# Designing a minibinder against an acidic surface

A surface crowded with carboxylates poses a chemical problem. Its charges are well solvated, and a binder that covers them must replace the water it displaces with suitable partners. The site considered here, on a bacterial plasmid pRiA4b Orf3-like domain-containing protein, mixes such acidic loops with aromatic and aliphatic side chains and an acidic C-terminal strand.

Target sequence: MKAYIFKVSLFYSKRIYRRIACLGSQSLDDLHQAIFSAFDRYDEHLYSFYFPSKSTQSMRLIRSSVQYSHPMALDGMTYHEQHDATGVSIESLGLLEKQKIYYLFDYGDKWWHEVTYEGIKDCKEKEYPSVLLKKGDSPEQYPDVDEYE

Starting 94-residue minibinder: RPMSEFEARAGLDLPARPDERRLAHMVSPGEGVADGAALYETPDGRFRLVHVTVTPRGTTPVVTYYDDEDEARAAFRALAARYPGGVVRIRRPR

Here is the predicted structure of the unmutated complex.
């Protein structure tokens, strides 16, 4: 089956990454759910995907780029173009091989990821999205906190 | 429809701006009801405490500002103490 391949690394710790296969008909929300699971997260939060118009590692330029966000975040006050992540298919994005986009999970704790589109491959997975490879341990979702009930 | 833990967390996340840092949060789910609290450090050196309450009319955020971090953290703990079953997470000071 033809699948779109993404290498998803932690922006500030790029040795920790996951490789994920998606169908072209799946949405950016489906990709979000795959990333969420691939990094062993358990509390859902709002998220965004950022599409800088040129190759950059500048957080300022990334934050000001076109974004696709969780539907509940669309009522936010923003000066930048924002779209519903559930309403866009991966194949409709016109991604170029090796193109980098950026995924923010949790607007409060700000988990940034670099997402590199690696092209299309024939895959034999039972379900999609599927995690093809994990490198490095998942960080705790809430590091450096005291937790109690 | 009852408010889920995710809806409470989303309600706490929405006021957060890209340049604010979350210092603490609590979600107290009940049967079909969830309240929440979060403390943020703002870029201008202030601290923003958010309390989201669920009522029959919907979800209501209440926002209070503090100039002092220790005072803000104490206020968060006092608010969280009103919810003995809530899951509380407090980021250690730098």
């Amino acid at each position: 089956m033809k699948a779109y391949i993404f290498k998803v690394s932690l922006f500030y710790s790029k040795r920790i990454y996951r490789r994920i296969a998606c169908l072209g008909s799946q949405s950016l929300d489906d990709l979000h759910q795959a990333i969420f699971s691939a990094f062993d997260r358990y509390d859902e939060h709002l998220y965004s995907f950022y599409f800088p118009s040129k190759s950059t590692q500048s957080m300022r330029l990334i934050r000001s780029s076109v974004q696709y966000s969780h539907p509940m975040a669309l009522d936010g006050m923003t000066y930048h173009e924002q779209h519903d992540a559930t309403g866009v298919s991966i194949e409709s994005l016109g991604l170029l091989e090796k193109q980098k986009i950026y995924y923010l999970f949790d607007y409060g704790d700000k988990w940034w990821h670099e997402v590199t589109y690696e092209g299309i491959k024939d895959c034999k997975e039972k379900e999609y999205p599927s995690v093809l490879l994990k490198k490095g341990d998942s960080p705790e979702q809430y590091p450096d906190v005291d937790e109690y009930e | 429809r009852p408010m889920s833990e995710f809806e409470a967390r989303a309600g706490l996340d929405l006021p957060a701006r890209p340049d604010e840092r979350r210092l603490a949060h609590m979600v107290s789910p009940g049967e079909g009801v969830a309240d929440g609290a979060a403390l943020y450090e703002t870029p201008d050196g202030r601290f923003r405490l958010v309390h989201v309450t669920v009522t029959p009319r919907g979800t209501t955020p209440v926002v209070t500002y503090y100039d002092d971090e220790d005072e803000a953290r104490a206020a968060f703990r006092a608010l969280a103490a009103r919810y003995p079953g809530g899951v509380v997470r407090i980021r250690r000071p730098r």

All structures and binding effects described here come from computation rather than experiment.

In the starting model, the binder's helix 1 lies against target residues 43–46, His70 and Met72. The following loop reaches target Arg63 and Lys110, strand 1 faces target Asp106 and Asp109, and strand 5 pairs with the target's tail. Substitutions are always in the binder, and each variant is built on and compared with the reference, the best design so far.

## The first strands and the loop after helix 1

With Ala37Ile, predicted binding is weaker, and the starting design remains the reference. Neither side chain at this strand 2 position has a steady target contact. Elsewhere, the binder's Arg9 loses its salt bridge to target Asp43 and its Phe6 leaves target Met72, while its Arg91 gains a salt bridge to target Asp144. The bulkier residue may act indirectly, through the binder's own packing.

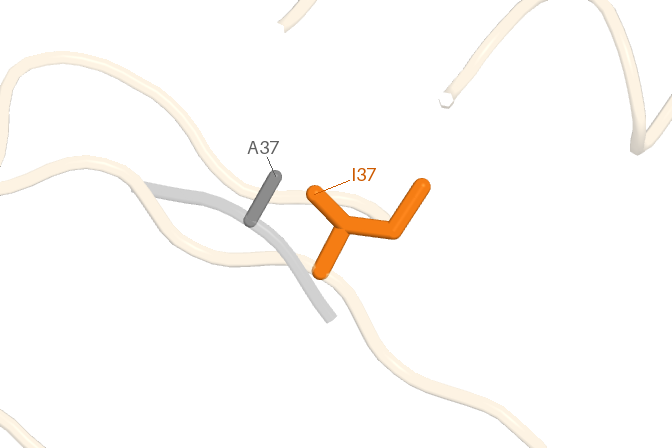
Close-up of Ala37Ile, with the old side chain gray and the new one orange; target residues, blue in these views, are too distant to be drawn here. These views use one predicted model apiece and draw its polar contacts as dashes; the text counts only contacts that most of the models share.

Arg22Leu makes predicted binding much weaker and is discarded. The arginine, on strand 1, forms salt bridges with target Asp106 and Asp109 and rests against Gly108. With leucine, no reliable binding arrangement emerges. A guanidinium group can serve two carboxylates at once, whereas a hydrocarbon side chain presumably leaves both uncompensated.

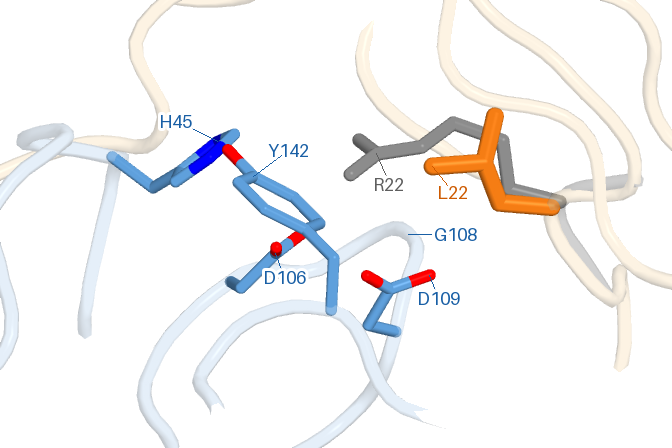
Arg22Leu laid onto the reference pose, near target Asp106, Gly108 and Asp109.

Predicted binding is much stronger with Pro18Glu, which becomes the reference. The loop proline lies against target Arg63; glutamate keeps that contact and adds a salt bridge. The binder's Asp13 also gains packing against target His45 and a hydrogen bond to the Leu46 backbone. The gain may reflect the new charge pair, a better seating of helix 1, or both.

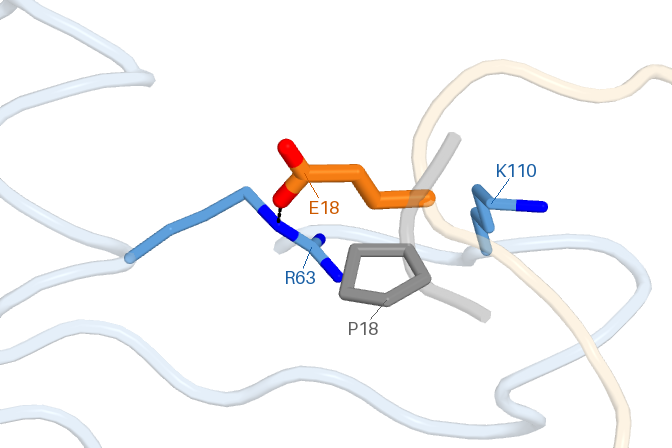
Pro18Glu beside target Arg63 and Lys110.

Arg22Met gives much weaker predicted binding and is rejected. Methionine is long and flexible, yet it cannot form the salt bridges to target Asp106 and Asp109, and the complex again cannot be modelled with confidence. Together with leucine, it suggests that this position needs arginine's charged, hydrogen-bonding tip.

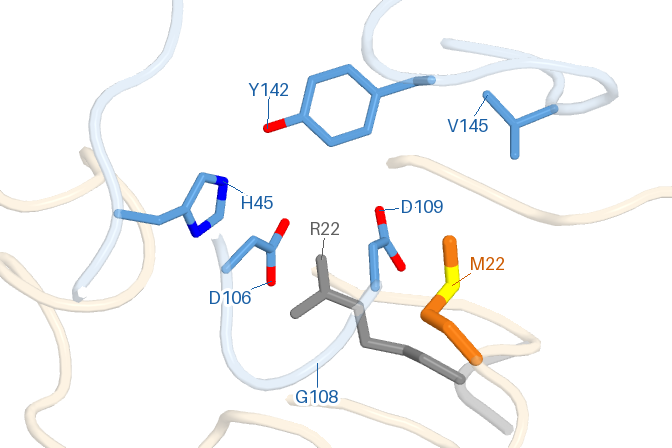
Arg22Met laid onto the reference pose, near target His45, Asp106 and Asp109.

## Helix 1, strand 5 and the segment between them

For Arg9His + Ala10Thr + Ile90Val, predicted binding is much weaker, so the reference stands. In helix 1, Arg9 normally pairs with target Asp43 and Ala10 fits against target Leu46 and Met72. Ile90, on strand 5, makes a backbone hydrogen bond to target Asp146. The variant has no dependable pose. A β-branched threonine could crowd the helix contact, but the three effects cannot be separated.

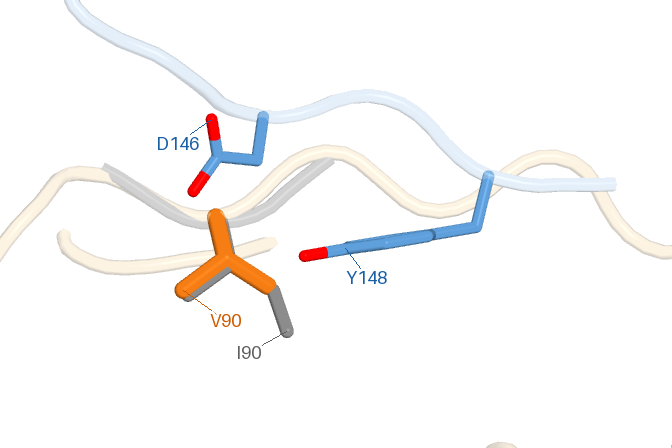
Ile90Val laid onto the reference pose, beside target Asp146 and Tyr148.

Phe6Ile + Val87His + Arg89His is also set aside, with much weaker predicted binding. Phe6 in helix 1 spans target Glu44, His45, His70 and Met72, whereas isoleucine reaches only Met72. On strand 5, His89 trades arginine's salt bridges to target Asp43 and Glu147 for a hydrogen bond to Asp43. His87 touches target Glu149 as valine does. The lost aromatic surface and the lost charge are both plausible causes.

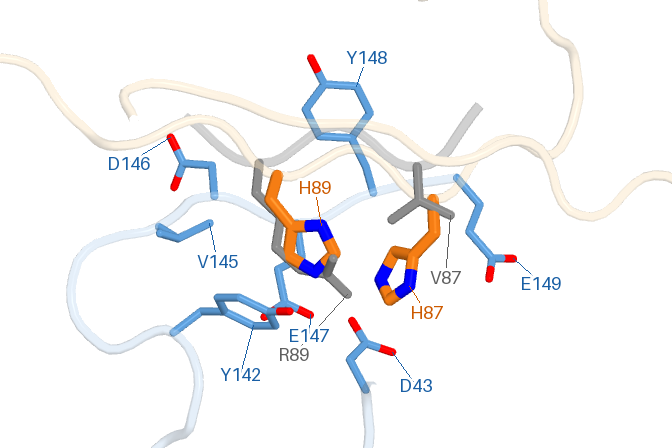
Arg89His and Val87His with target Asp43, Tyr142, Glu147 and Glu149.

Predicted binding becomes much weaker with Glu18Ile + Glu20Phe + Ile90Ser, and none of these is kept. In the reference, Glu18 pairs with target Arg63, while the backbones of Glu20 and Ile90 bond to target Lys110 and Asp146, respectively. No trustworthy pose is found for the variant. It removes two acids near basic target residues and puts a poorer strand former at position 90, either of which might matter.

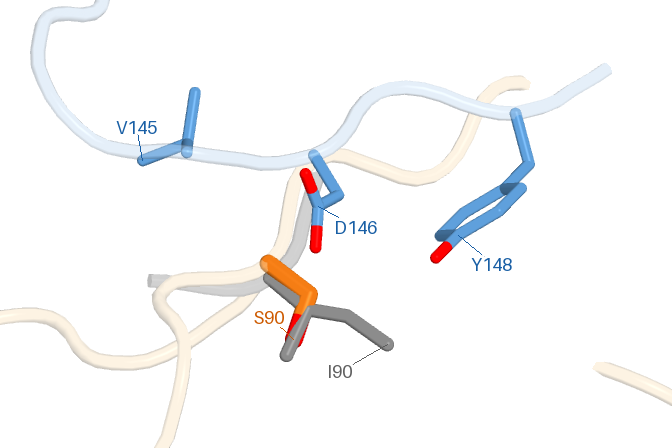
Ile90Ser laid onto the reference pose, near target Val145, Asp146 and Tyr148.

Gly11Ala + Glu18Pro + Pro29Ala yields stronger predicted binding and becomes the reference. The restored proline still lies against target Arg63, so the salt bridge there is dispensable in this background. Positions 11 and 29 have no steady target contact before or after. Alanine suits a helix better than glycine and, unlike proline, gives a strand a backbone NH. A steadier binder fold is therefore a possible explanation, though neither alanine is tested alone.

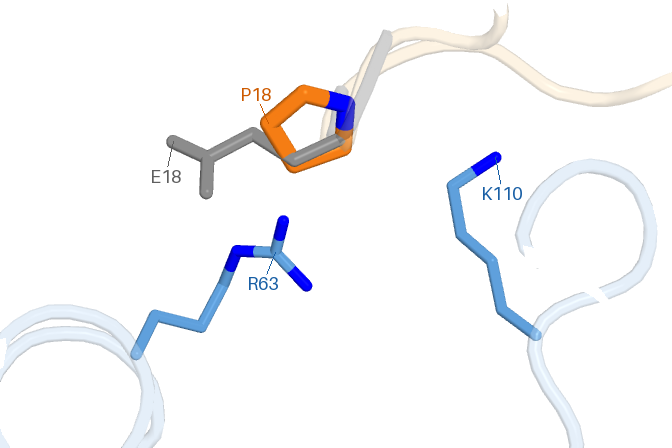
Glu18Pro beside target Arg63 and Lys110.

Val87Ile leaves predicted binding essentially unchanged and is not adopted. Valine touches target Glu149 from strand 5, while isoleucine only grazes target Tyr148. The extra carbon apparently finds little to fill.

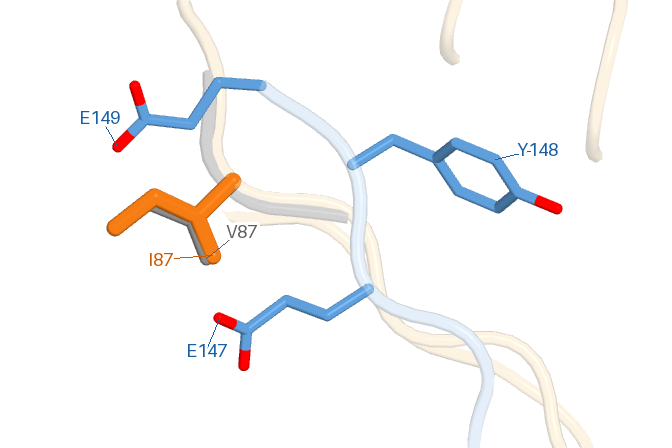
Val87Ile near target Glu147, Tyr148 and Glu149.

Much weaker predicted binding follows Phe6Ile + His25Lys + Arg92Lys, and the reference is retained. These substitutions remove the phenyl ring from target His45 and Met72, the strand 1 imidazole from target Tyr142, and the guanidinium that pairs with target Asp146 just beyond strand 5. The variant's placement is too uncertain to assign contacts. This is another loss involving Phe6Ile, but again in company.

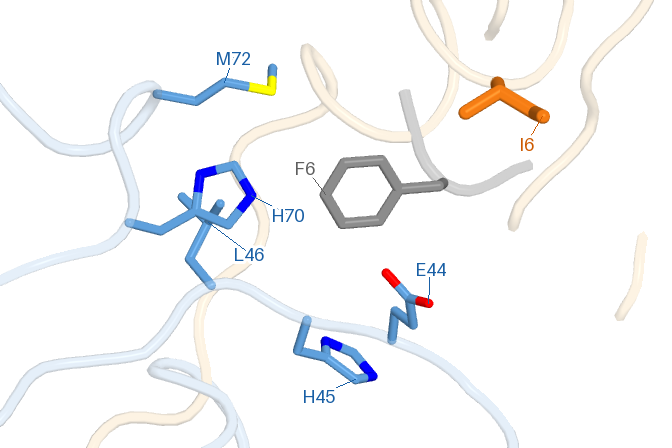
Phe6Ile laid onto the reference pose, among target Glu44, His45, Leu46, His70 and Met72.

## Contacts with the target's loops and tail

Ala16Met + Gly86Asn + Val87Leu makes no appreciable difference to predicted binding and is not carried forward. In the loop, Met16 keeps alanine's contact with target Tyr107 and extends to Leu104. Asn86, like glycine, only brushes the target's tail, and Leu87 does little more. The binder's Arg89 loses contact with target Val145. Added hydrophobic contact evidently need not bring a net gain.

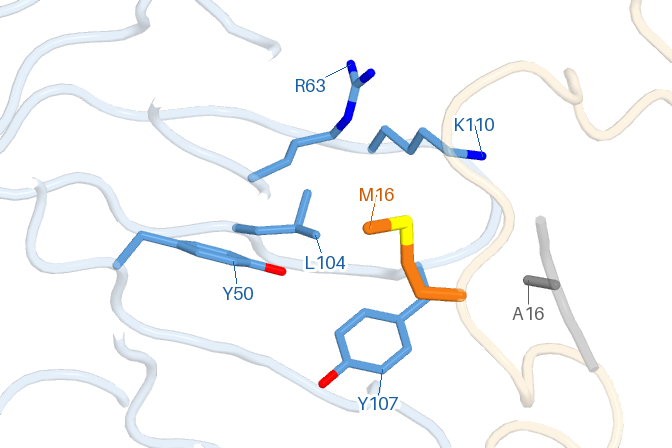
Ala16Met near target Leu104 and Tyr107, with the old binder laid onto the new pose.

Predicted binding is about the same with Gly86His + Ile90Val + Arg91Tyr, so the reference stays. His86 remains at the fringe. Val90 loses contact with target Tyr148 but preserves the backbone bond to Asp146. Tyr91 replaces a salt bridge to target Asp109 with a hydrogen bond and packs against Asp109 and Val145, which may offset the lost charge. Tolerance of Val90 here points toward the helix substitutions as the trouble in the earlier variant containing it.

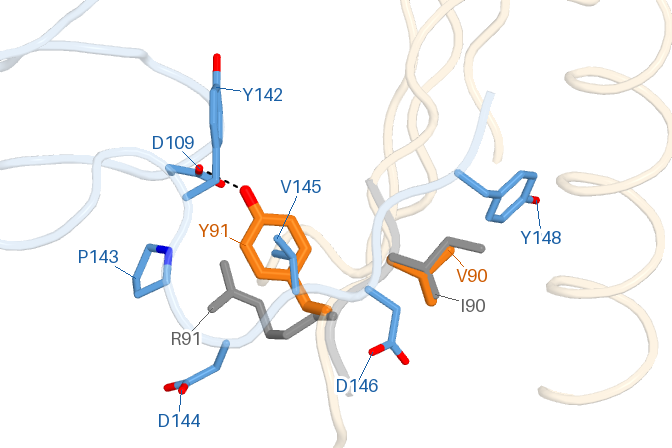
Arg91Tyr and Ile90Val with target Asp109, Val145, Asp146 and Tyr148.

With Phe6Asn + Asp13Met + Arg17Trp, predicted binding is much weaker, and the variant is dropped. Asn6 keeps only target Glu44 of phenylalanine's four partners. Met13 still touches target His45 but loses aspartate's hydrogen bonds to that residue and the Leu46 backbone. Trp17 lacks the backbone bond that Arg17 makes to target Lys110. The binder's Arg9 also sheds contacts, suggesting a general loosening of helix 1 that a new salt bridge from its Asp19 to target Arg63 does not repay.

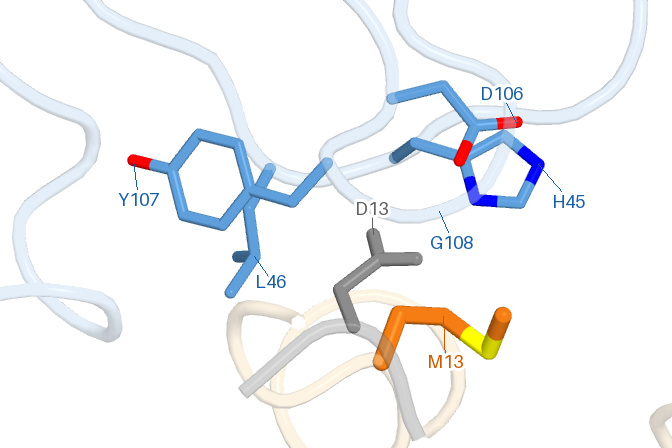
Asp13Met among target His45, Leu46, Asp106 and Tyr107.

Gly86Ala is neutral for predicted binding and is not retained. Both residues, in the loop before strand 5, barely reach target Tyr148 and Glu149, so a methyl group probably has little to act on.

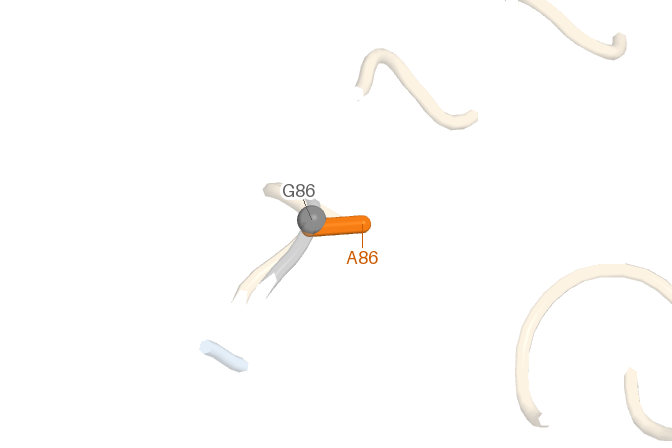
Close-up of Gly86Ala, with no target residue near enough to be drawn.

Arg9Asn likewise leaves predicted binding about level, and arginine stays. Asparagine exchanges the salt bridge to target Asp43 for a hydrogen bond, while preserving the bond to the Glu44 backbone and the contact with His45. Suitable hydrogen bonding thus seems sufficient here, even without a positive charge.

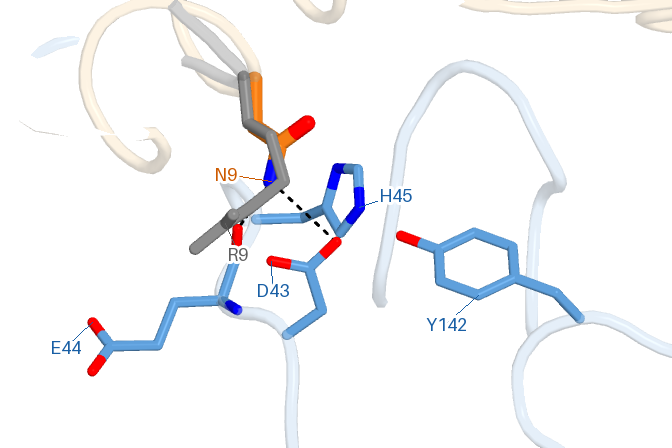
Arg9Asn with target Asp43, Glu44 and His45.

Glu20Lys + Gly85Ser + Ile90Pro produces much weaker predicted binding and is rejected. The binder shifts, and none of the new residues holds a steady contact. Its positions 17 and 20 lose their backbone bonds to target Lys110, position 85 leaves target Glu149, and position 90 loses target Asp146 and Tyr148. Proline has no backbone NH and probably disrupts strand pairing, while Lys20 may be repelled by target Lys110.

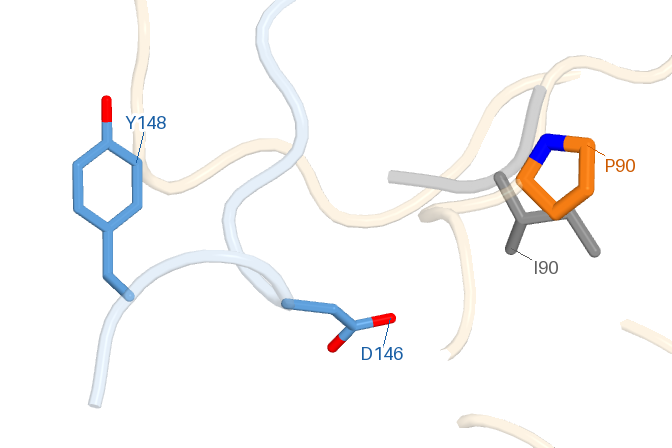
Ile90Pro beside target Asp146 and Tyr148.

Predicted binding is stronger for Glu7Asp + Pro15Ala + Val87Ile, the new reference. Positions 7 and 15 in helix 1 have no steady target contact in either form. Ile87 only skims target residues 147–149 and was neutral alone. The contacts do not explain the gain, although removing a proline might relax the end of the helix.

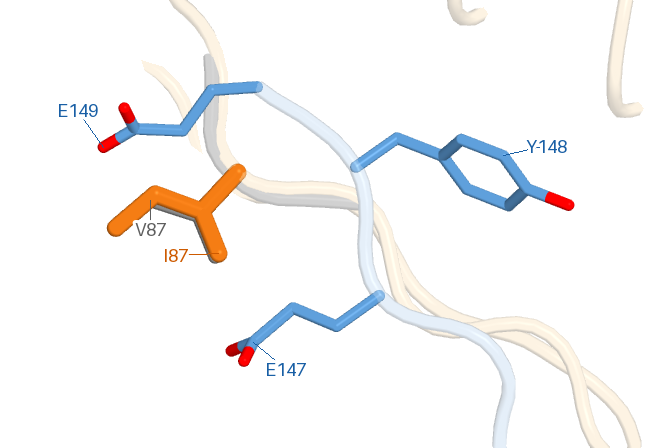
Val87Ile alongside target Glu147, Tyr148 and Glu149.

Phe6Ile + Asp13Met + Arg89Ile makes predicted binding much weaker and is discarded. Together these remove the ring that covers target His45 and Met72, the side chain that bonds to target His45 and Leu46, and the salt bridges to target Asp43 and Glu147. No credible pose remains, perhaps because helix 1 and strand 5 lose their holds together.

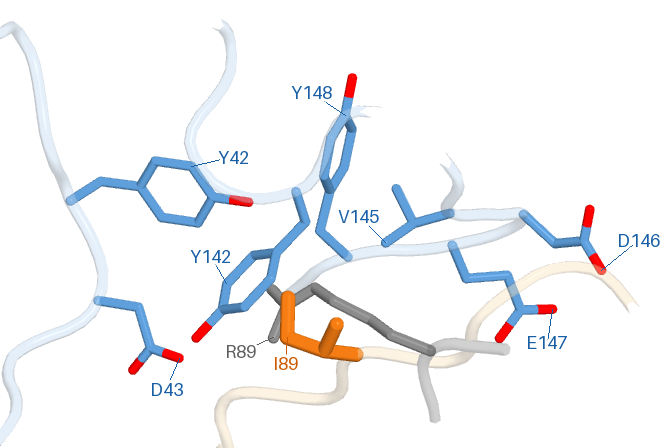
Arg89Ile laid onto the reference pose, near target Asp43, Tyr142, Val145 and Glu147.

## The complete interface

The best design carries Glu7Asp + Gly11Ala + Pro15Ala + Pro29Ala + Val87Ile relative to the start. Its interface is modelled with confidence, and its predicted binding is much stronger, although none of these residues makes a substantial target contact.

Final sequence: RPMSEFDARAALDLAARPDERRLAHMVSAGEGVADGAALYETPDGRFRLVHVTVTPRGTTPVVTYYDDEDEARAAFRALAARYPGGIVRIRRPR

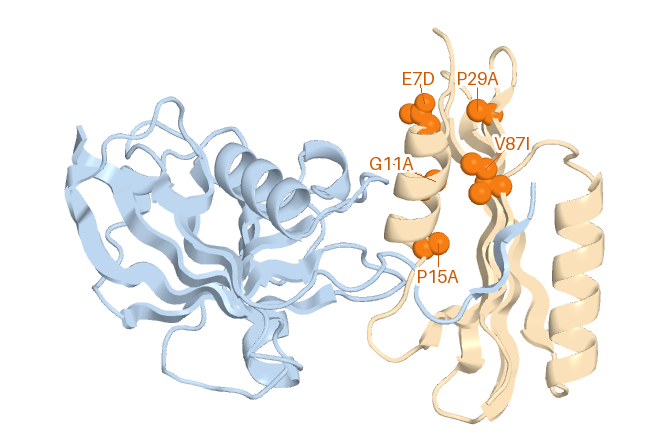
The final complex, with the target pale blue, the binder pale orange and side chains that differ from the start as orange spheres.

The predictions most clearly favor arginine at binder position 22, facing target Asp106 and Asp109. In helix 1 they favor an aromatic Phe6 over target His45 and Met72, a small Ala10, and a hydrogen-bonding Asp13. At the other end of the binder they favor Arg89 and Arg92 beside target carboxylates. The evidence for these five comes only from combined substitutions and modelled contacts.

Strand 5 should keep its backbone pairing with the target's tail, with a β-branched residue at position 90, and the loop should keep its bonds to target Lys110. Binder positions 9 and 91 can accept suitable neutral hydrogen bonders, position 18 accepts proline or glutamate, and positions 86 and 87 are permissive. Away from the interface, alanine in place of glycine or proline within helices and strands may help. The predictions disfavor hydrophobic replacements for Arg22, added bulk at position 37, loss of the Phe6 ring, and proline in the pairing strand.